User: How does this 90-residue minibinder sit on its target, the YjbR protein from Thermomonosporaceae?

Starting design: SKELVDAIVDEIDRRFRRGDFEEAVEIIAEQEEELKKVGSVSAKRALRALVKMKAAIVRADDNEDPEKLEREVERNKELFRKALLKVFAE

Target: MSDEKAALARTRIAYLESLGDELRNRGFAVRLTIPQGGPPSLHVVNPHASALAENILAESATGADGTWWFWWSWAERIAPADDLGEAADRVTRVLAATGEYSS

Modelled complex:
């Protein structure tokens, strides 16, 4: 693996782990998945309804040191990856009813 | 029935077109709560359409392309309508 490809892989995983930690703190079940032949993805599950489960990707158009974004698996943008609070807010608004997680 | 389905869909659409995005998301979440109890293939399709509508709506404040937002919401609204009709027919 080239140094550039290795840097991309490390950075992608670091962003996904950061979002995963934040989502876990908000009550979601999260799992980092590294499929054969595909990019790593963050699998996020609403524990109160497994049908509310989606995969999140992290990608950059400008390389490992460039601008990274989180994306839904159907190519809808979520938020800049360096705005973790907004990313987690948007994922929460999509996958959970409102303040039902506060208990 | 078709009348109940259209009423639910029209309420989501009305809130979206007025720019009442938080209320649109709330109505969608209410439908998700009922649909997750059903468990059928049609209910899962309805849920996916609702999730994709919410994903578009929560980005509305980024709003660099309002026509794309409207197209994405319209597409998933119609997928939701179709799936929900099948849920009620079962």
């Amino acid at each position: 693996m080239s140094d550039e490809k290795a840097a991309l892989a490390r950075t992608r995983i670091a962003y996904l782990e950061s979002l995963g930690d934040e989502l876990r703190n908000r009550g979601f079940a999260v799992r980092l998945t590294i499929p054969q032949g595909g990019p790593p993805s963050l699998h996020v599950v609403n524990p109160h309804a497994s049908a509310l489960a989606e995969n999140i990707l992290a990608e950059s158009a400008t390389g490992a040191d460039g601008t990274w974004w989180f994306w839904w698996s159907w190519a809808e943008r979520i938020a800049p990856a360096d705005d973790l609070g907004e990313a987690a807010d948007r994922v929460t608004r999509v996958l959970a009813a409102t303040g039902e997680y506060s208990s | 029935s078709k009348e109940l389905v259209d009423a639910i869909v029209d309420e989501i659409d009305r809130r979206f077109r007025r720019g009442d995005f938080e209320e649109a998301v709330e109505i969608i979440a209410e439908q998700e709560e009922e649909l997750k109890k059903v468990g059928s293939v049609s209910a899962k399709r309805a849920l996916r359409a609702l999730v994709k509508m919410k994903a578009a709506i929560v980005r509305a404040d980024d709003n660099e392309d309002p026509e794309k937002l409207e197209r994405e919401v319209e597409r998933n609204k119609e997928l939701f309508r179709k799936a929900l009709l099948k849920v009620f027919a079962e």

Model: It rests mainly on its third helix. Binder Ala55 lies against target Trp72 and Trp74, and binder Val58 against target Arg90, Arg93 and Val94. Around them, binder Arg48, Arg59 and Asp62 form salt bridges with target Glu54, Glu76 and Arg90, respectively. All structures and binding effects here come from prediction, not measurement.

User: With that design as the parent sequence, does Arg59Glu make the association less stable?

Model: Yes, it is predicted to be less stable. Arginine pairs with target Glu76 and hydrogen-bonds to the backbone of target Arg77. Glutamate pairs with Arg77 instead, but loses the backbone bond and puts a negative charge beside Glu76, apparently a poor trade.

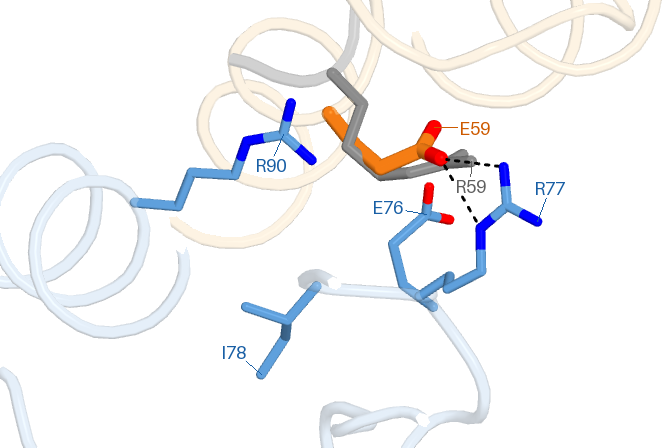
Arg59Glu, with the old side chain gray, the new one orange, and target Glu76, Arg77 and Arg90 blue. These views use one predicted model apiece and draw its polar contacts as dashes; the text counts only contacts that most of the models share.

User: Is the effect of Asp62Tyr on affinity positive, negative or null?

Model: Strongly negative, as modelled. A bulky, neutral ring replaces the helix 3 carboxylate that pairs with target Arg90. No reliable pose emerges, which suggests that this charge pair matters.

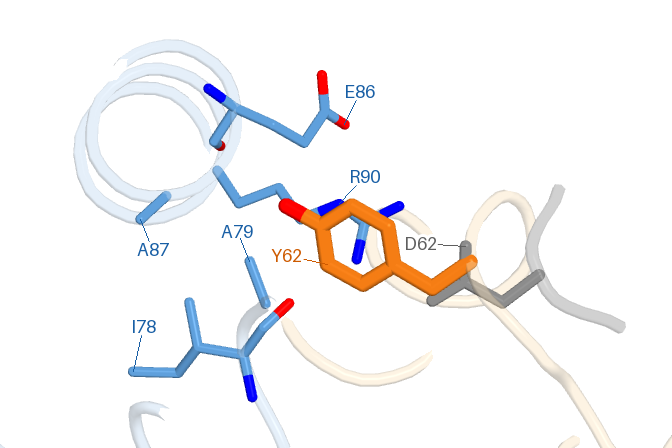
Asp62Tyr overlaid on the parent pose, near target Glu86 and Arg90.

User: Is the candidate with Glu26Pro, Lys36Met and Leu47Tyr a downgrade?

Model: Yes, a large predicted downgrade, with a different pose. Binder residue 36 moves from grazing target His48 and Ala49 to lying against Arg93, and binder residue 47 shifts from target Ala51 and Leu52 toward Val94. Proline may disturb helix 2, but its effect is not isolated.

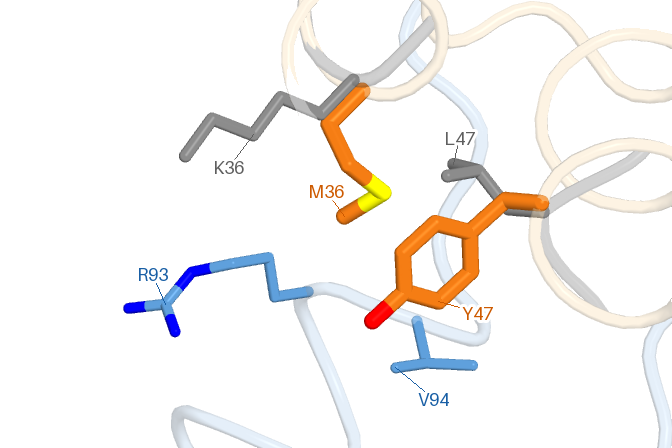
Lys36Met and Leu47Tyr near target Arg93 and Val94, with the old binder overlaid on the new pose.

User: Do Leu47Ile, Lys52Ala and Ala55Val destabilize the association?

Model: Yes, the computed association is far less stable, with no dependable pose. Binder Ala52 lacks the long chain that lies on target Trp74, while branched Val55 may crowd the target tryptophans. Either could contribute, as could the change at 47.

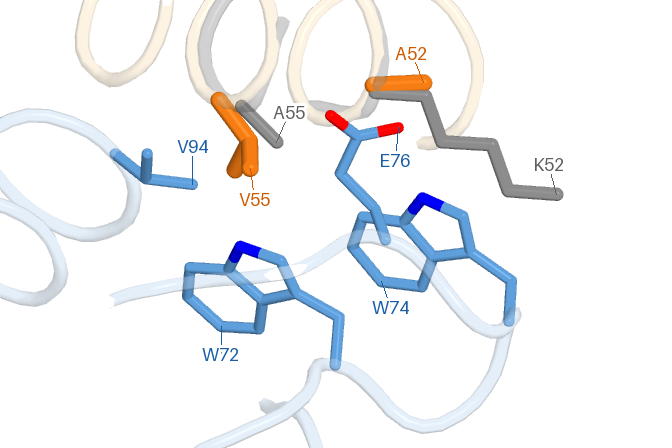
Ala55Val and Lys52Ala overlaid on the parent pose, beside target Trp72 and Trp74.

User: How do Val58Ile, Arg59Val and Asn63Gly affect affinity?

Model: Positively, by prediction, so this becomes the parent sequence. Binder Ile58 keeps valine's partners, while Val59 gives up the salt bridge to target Glu76 and rests against target Arg90. Binder loop residue 63 makes no steady contact before or after. Glycine might ease the turn there, but no single substitution can take the credit.

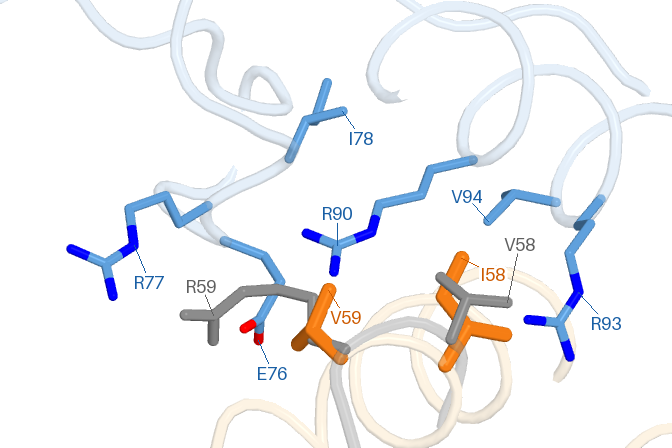
Arg59Val and Val58Ile with target Glu76, Arg90, Arg93 and Val94.

User: Should Glu34Ala, Lys36Met and Ile58Val together count as a downgrade?

Model: No, a predicted upgrade, and all three carry forward. On helix 2, Met36 trades lysine's salt bridge with target Glu100 for broader nonpolar contact with target Ala49, Ala51 and Leu52, a plausible gain. Binder residue 34 has no lasting contact either way, and Val58 touches the same residues as isoleucine.

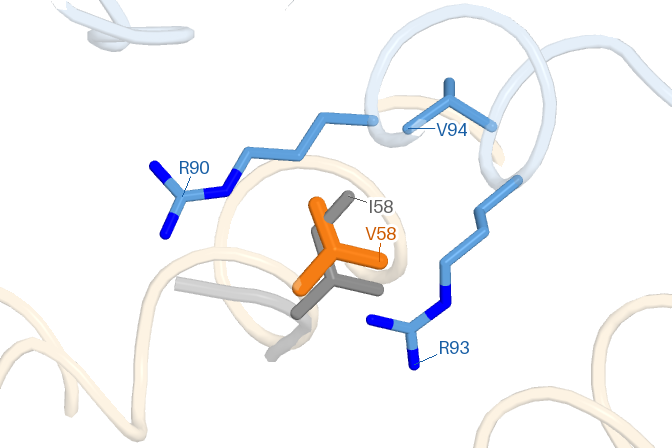
Ile58Val against target Arg90, Arg93 and Val94.

User: Does Lys52Phe make the association less stable?

Model: Yes, much less stable in the prediction. Both side chains lie against target Trp74, and binder Val59 shifts from target Arg90 to Arg77. These contacts do not explain so large a loss.

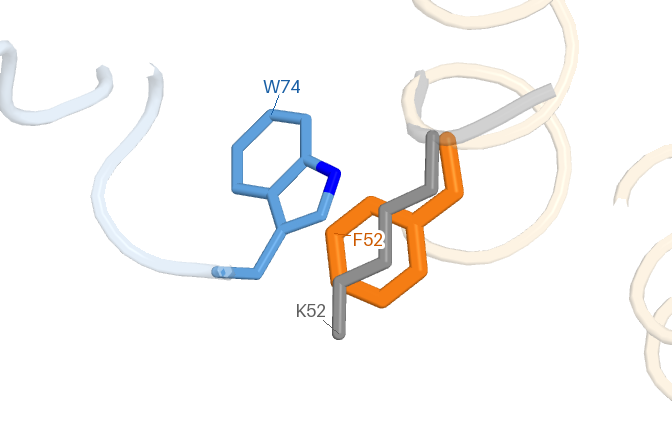
Lys52Phe beside target Trp74.

User: Is Val59Arg positive, negative or null for affinity?

Model: Positive, as computed, and it enters the parent sequence. Valine touches target Ile78 and Arg90, whereas arginine restores the salt bridge with target Glu76. That pairing seems to outweigh the nearby positive charges of target Arg77 and Arg90.

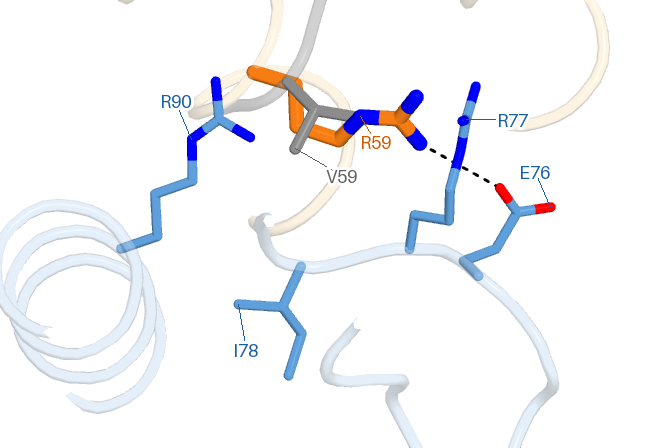
Val59Arg among target Glu76, Arg77, Ile78 and Arg90.

User: Would Glu33Ile, Arg48Ile and Glu64Trp be a step down from that parent?

Model: Yes, a large predicted step down, leaving the pose uncertain. In the parent, binder Glu33 hydrogen-bonds to target Thr98, while binder Arg48 and loop residue Glu64 pair with target Glu54 and Arg90. The hydrophobic replacements cannot reproduce those interactions, though which loss matters most is unclear.

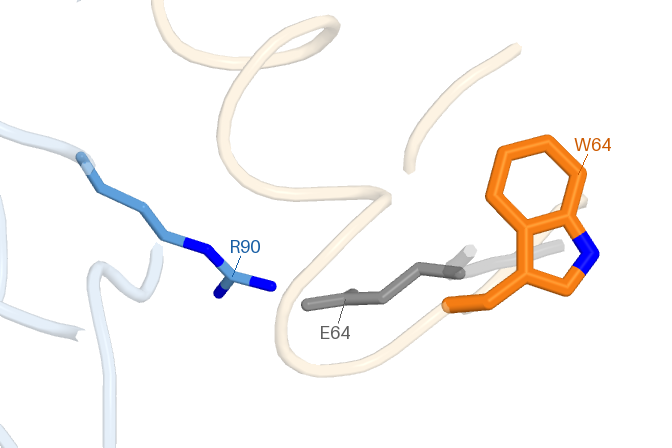
Glu64Trp overlaid on the parent pose, near target Arg90.

User: Do Val51His, Arg59Met and Glu72Arg loosen the association?

Model: Yes, it is expected to be far less stable. Binder His51 adds a hydrogen bond to valine's partner, target Glu54, and Arg72 on helix 4 turns a like-charge approach to target Glu76 into a salt bridge. However, binder Met59 loses its own bridge to Glu76. New polar contacts need not add up to a better interface.

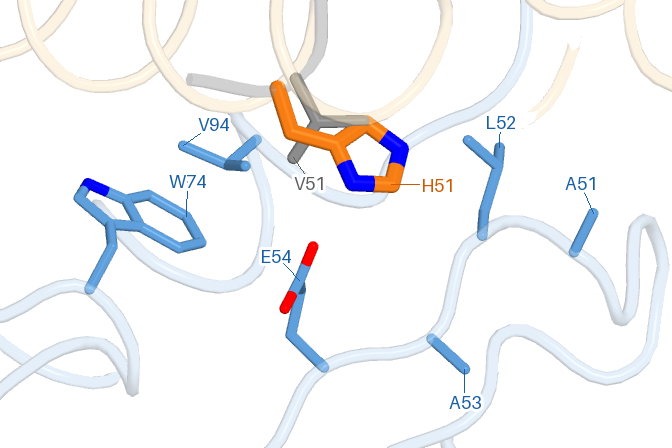
Val51His near target Leu52, Glu54 and Trp74.

User: What is the effect on affinity of Gln31Phe, Lys54His and Asp61Glu?

Model: About null in the prediction, so the parent stays. Binder residue 54 keeps touching target Val94, while its hydrogen bonding moves from the backbone of Val94 and Ala96 to that of Arg93. Binder residue 61 swaps a hydrogen bond to target Tyr101 for a salt bridge with Arg93, and residue 31 stays off the interface. The exchanges may roughly cancel.

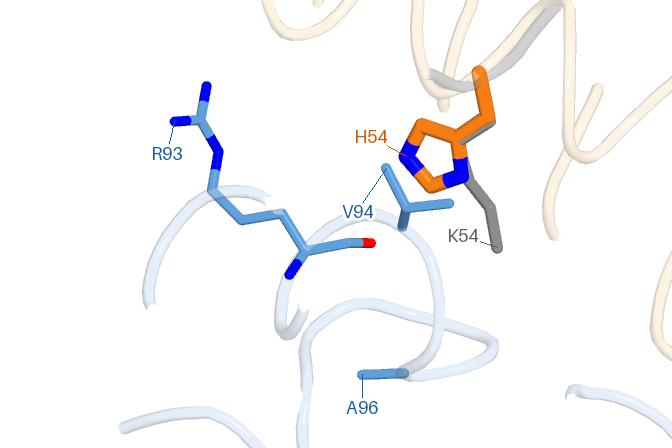
Lys54His with target Arg93, Val94 and Ala96.

User: Is the candidate with Glu30Tyr, Val51Phe and Ala55Ile a downgrade?

Model: Yes, a severe one as modelled, without a trustworthy pose. Binder Glu30 only brushes target Thr98, but Val51 sits against target Glu54, and Ala55 against target Trp72 and Val94. Larger side chains may not fit there, consistent with the earlier candidate containing Ala55Val.

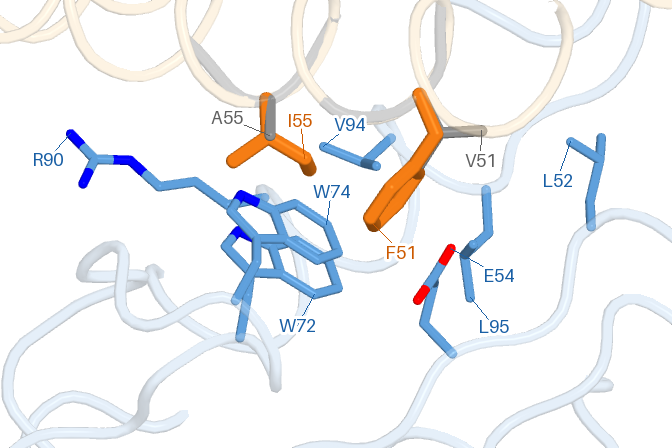
Val51Phe and Ala55Ile overlaid on the parent pose, near target Glu54, Trp72 and Val94.

User: Do Val25Ala, Arg48Leu and Glu64Ile make the complex less stable?

Model: Yes, predicted stability falls sharply. Shortening binder residue 25 removes its contact with target Tyr101, and the other substitutions remove salt bridges to target Glu54 and Arg90. Both candidates that strip the charges from 48 and 64 fare badly, although neither separates their roles.

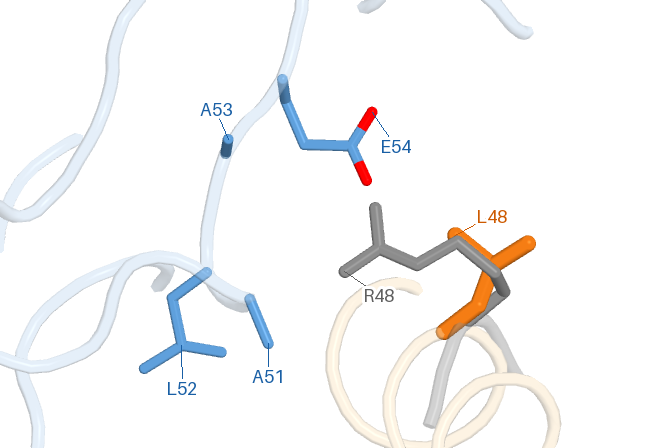
Arg48Leu near target Leu52 and Glu54.

User: Are Glu33Lys, Met36Lys and Asp61Asn positive, negative or null for affinity?

Model: Strongly negative, by prediction. Binder residues 33 and 61 lose their hydrogen bonds to target Thr98 and Tyr101, and Lys36 only skims the target alanines that methionine rests on. The cost may be spread across these contacts with the target's loops.

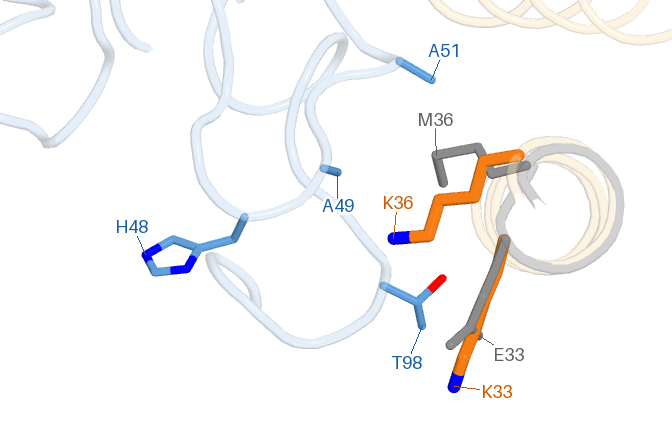
Met36Lys and Glu33Lys with target Ala49, Ala51 and Thr98.

User: Should Val25Gly, Ile57Leu and Val58Ile be considered a downgrade?

Model: Yes, a large computed downgrade. Binder Gly25 hardly reaches target Tyr101, Ile58 loses contact with target Arg90 and Tyr101, and residue 57 has no steady partner either way. Since Ile58 also appears in an improved candidate, glycine's lost packing and weak helix preference are plausible contributors.

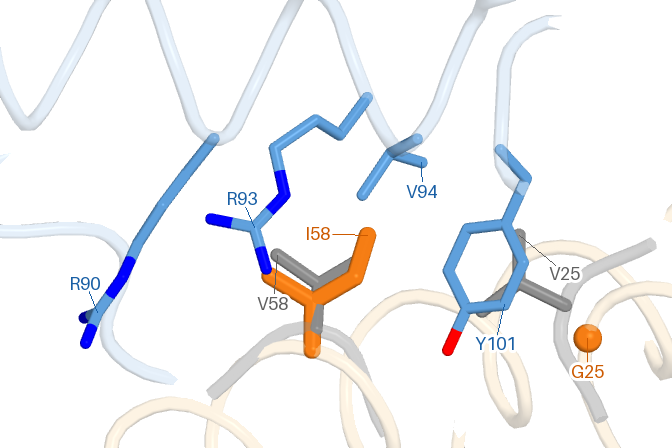
Val58Ile and Val25Gly with target Arg90, Arg93, Val94 and Tyr101.

User: Does Val58Gln alone destabilize the association?

Model: Yes, greatly, according to the prediction, which finds no convincing pose. Valine nestles among target Arg90, Arg93, Val94 and Tyr101. Arginine stems offer nonpolar surface despite their charged tips, so a longer, polar glutamine probably suits this site poorly.

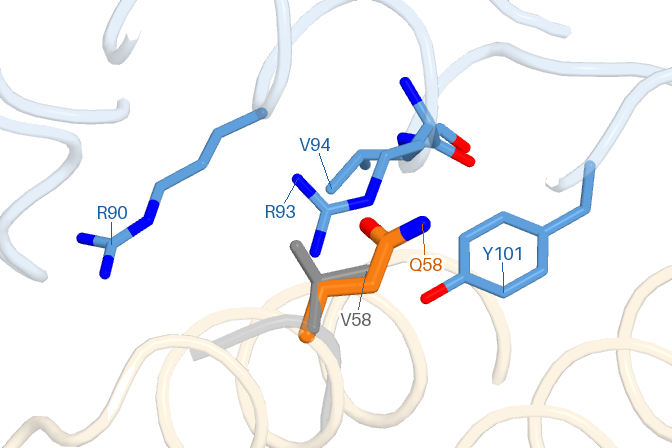
Val58Gln overlaid on the parent pose, among target Arg90, Arg93, Val94 and Tyr101.

User: Which way does Ala29Gln move affinity?

Model: The predicted effect is about null, and the parent is kept. This helix 2 position retains its backbone hydrogen bond to target Thr98. Glutamine adds contact with target Ala97 and Thr98 and a bond to the Ala96 backbone, perhaps offset by the cost of ordering a flexible side chain.

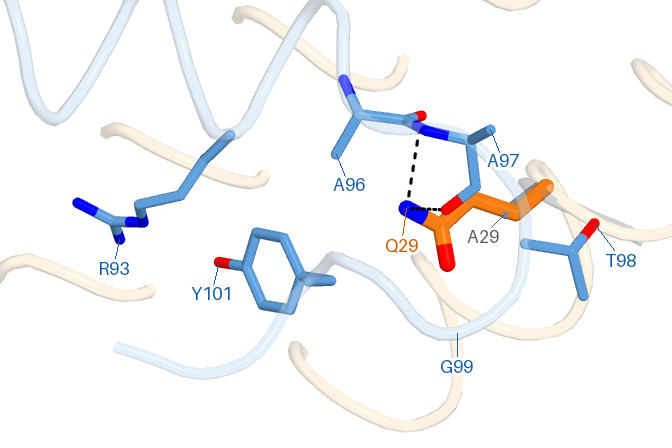
Ala29Gln beside target Ala96, Ala97 and Thr98.

User: Is Met36Lys by itself a downgrade?

Model: Yes, a predicted downgrade. Methionine covers target Ala49 and Ala51, while lysine keeps only Ala51. This isolates position 36 and suggests that an uncharged, hydrophobic chain better suits that target loop.

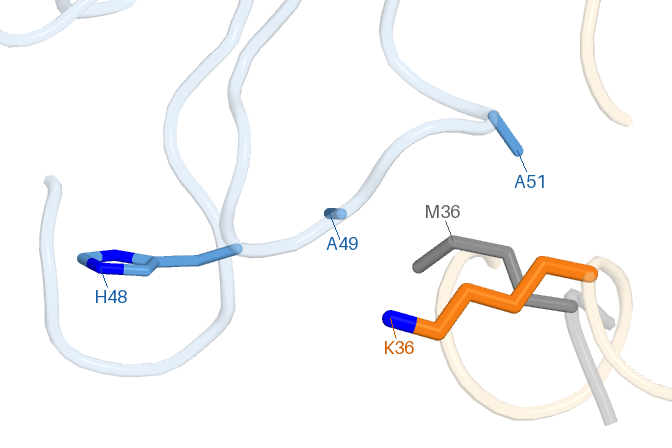
Met36Lys near target His48, Ala49 and Ala51.

User: Do Glu22Gln, Val58Ser and Asp62Asn make the association less stable?

Model: Yes, far less stable as modelled, with no reliable placement. In the parent, binder Glu22 touches target Tyr101, Val58 supplies central nonpolar packing, and Asp62 pairs with target Arg90 and Arg93. A penalty for losing the latter two would agree with the single substitutions at those positions.

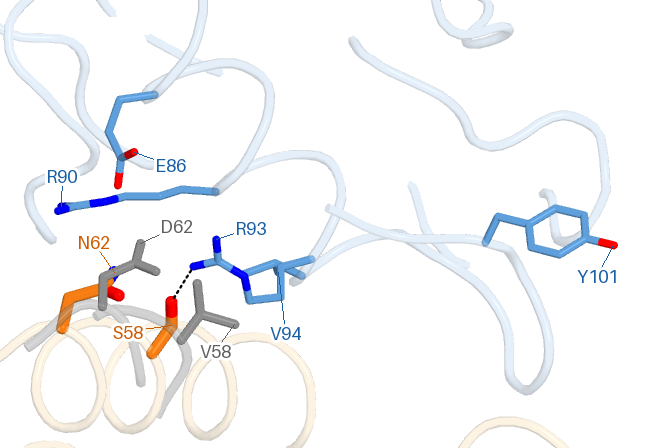
Val58Ser and Asp62Asn near target Arg90, Arg93, Val94 and Tyr101.

User: Which candidate ranks highest, and what does this target want from a binder?

Model: The parent sequence established by Val59Arg ranks highest: SKELVDAIVDEIDRRFRRGDFEEAVEIIAEQEEALMKVGSVSAKRALRALVKMKAAIVRADDGEDPEKLEREVERNKELFRKALLKVFAE

It differs from the start by Glu34Ala, Lys36Met and Asn63Gly, and is predicted to bind far better, with a confidently modelled interface. Of those three positions, only 36 is tested alone.

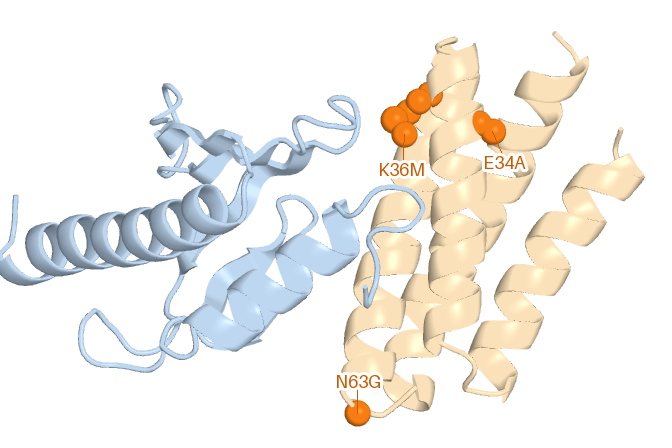
The final complex, with the target pale blue, the binder pale orange and side chains that differ from the start as orange spheres.

The predictions favor a compact nonpolar center on helix 3, ringed by complementary charges. Single substitutions support binder Val58 against target Val94 and its neighbors, Asp62 facing target Arg90 and Arg93, and Arg59 facing target Glu76. They also favor binder Lys52 over phenylalanine on target Trp74, and Met36 over lysine on target Ala49 and Ala51.

Grouped substitutions suggest, less firmly, keeping binder positions 51 and 55 small, Arg48 and Glu64 charged, Val25 against target Tyr101, and Glu33 within reach of target Thr98. Binder positions 29, 54 and 61 tolerate some polar alternatives. The predictions discourage polar residues at 58, extra bulk beside the target's tryptophans, and hydrophobic replacements for the surrounding salt bridges.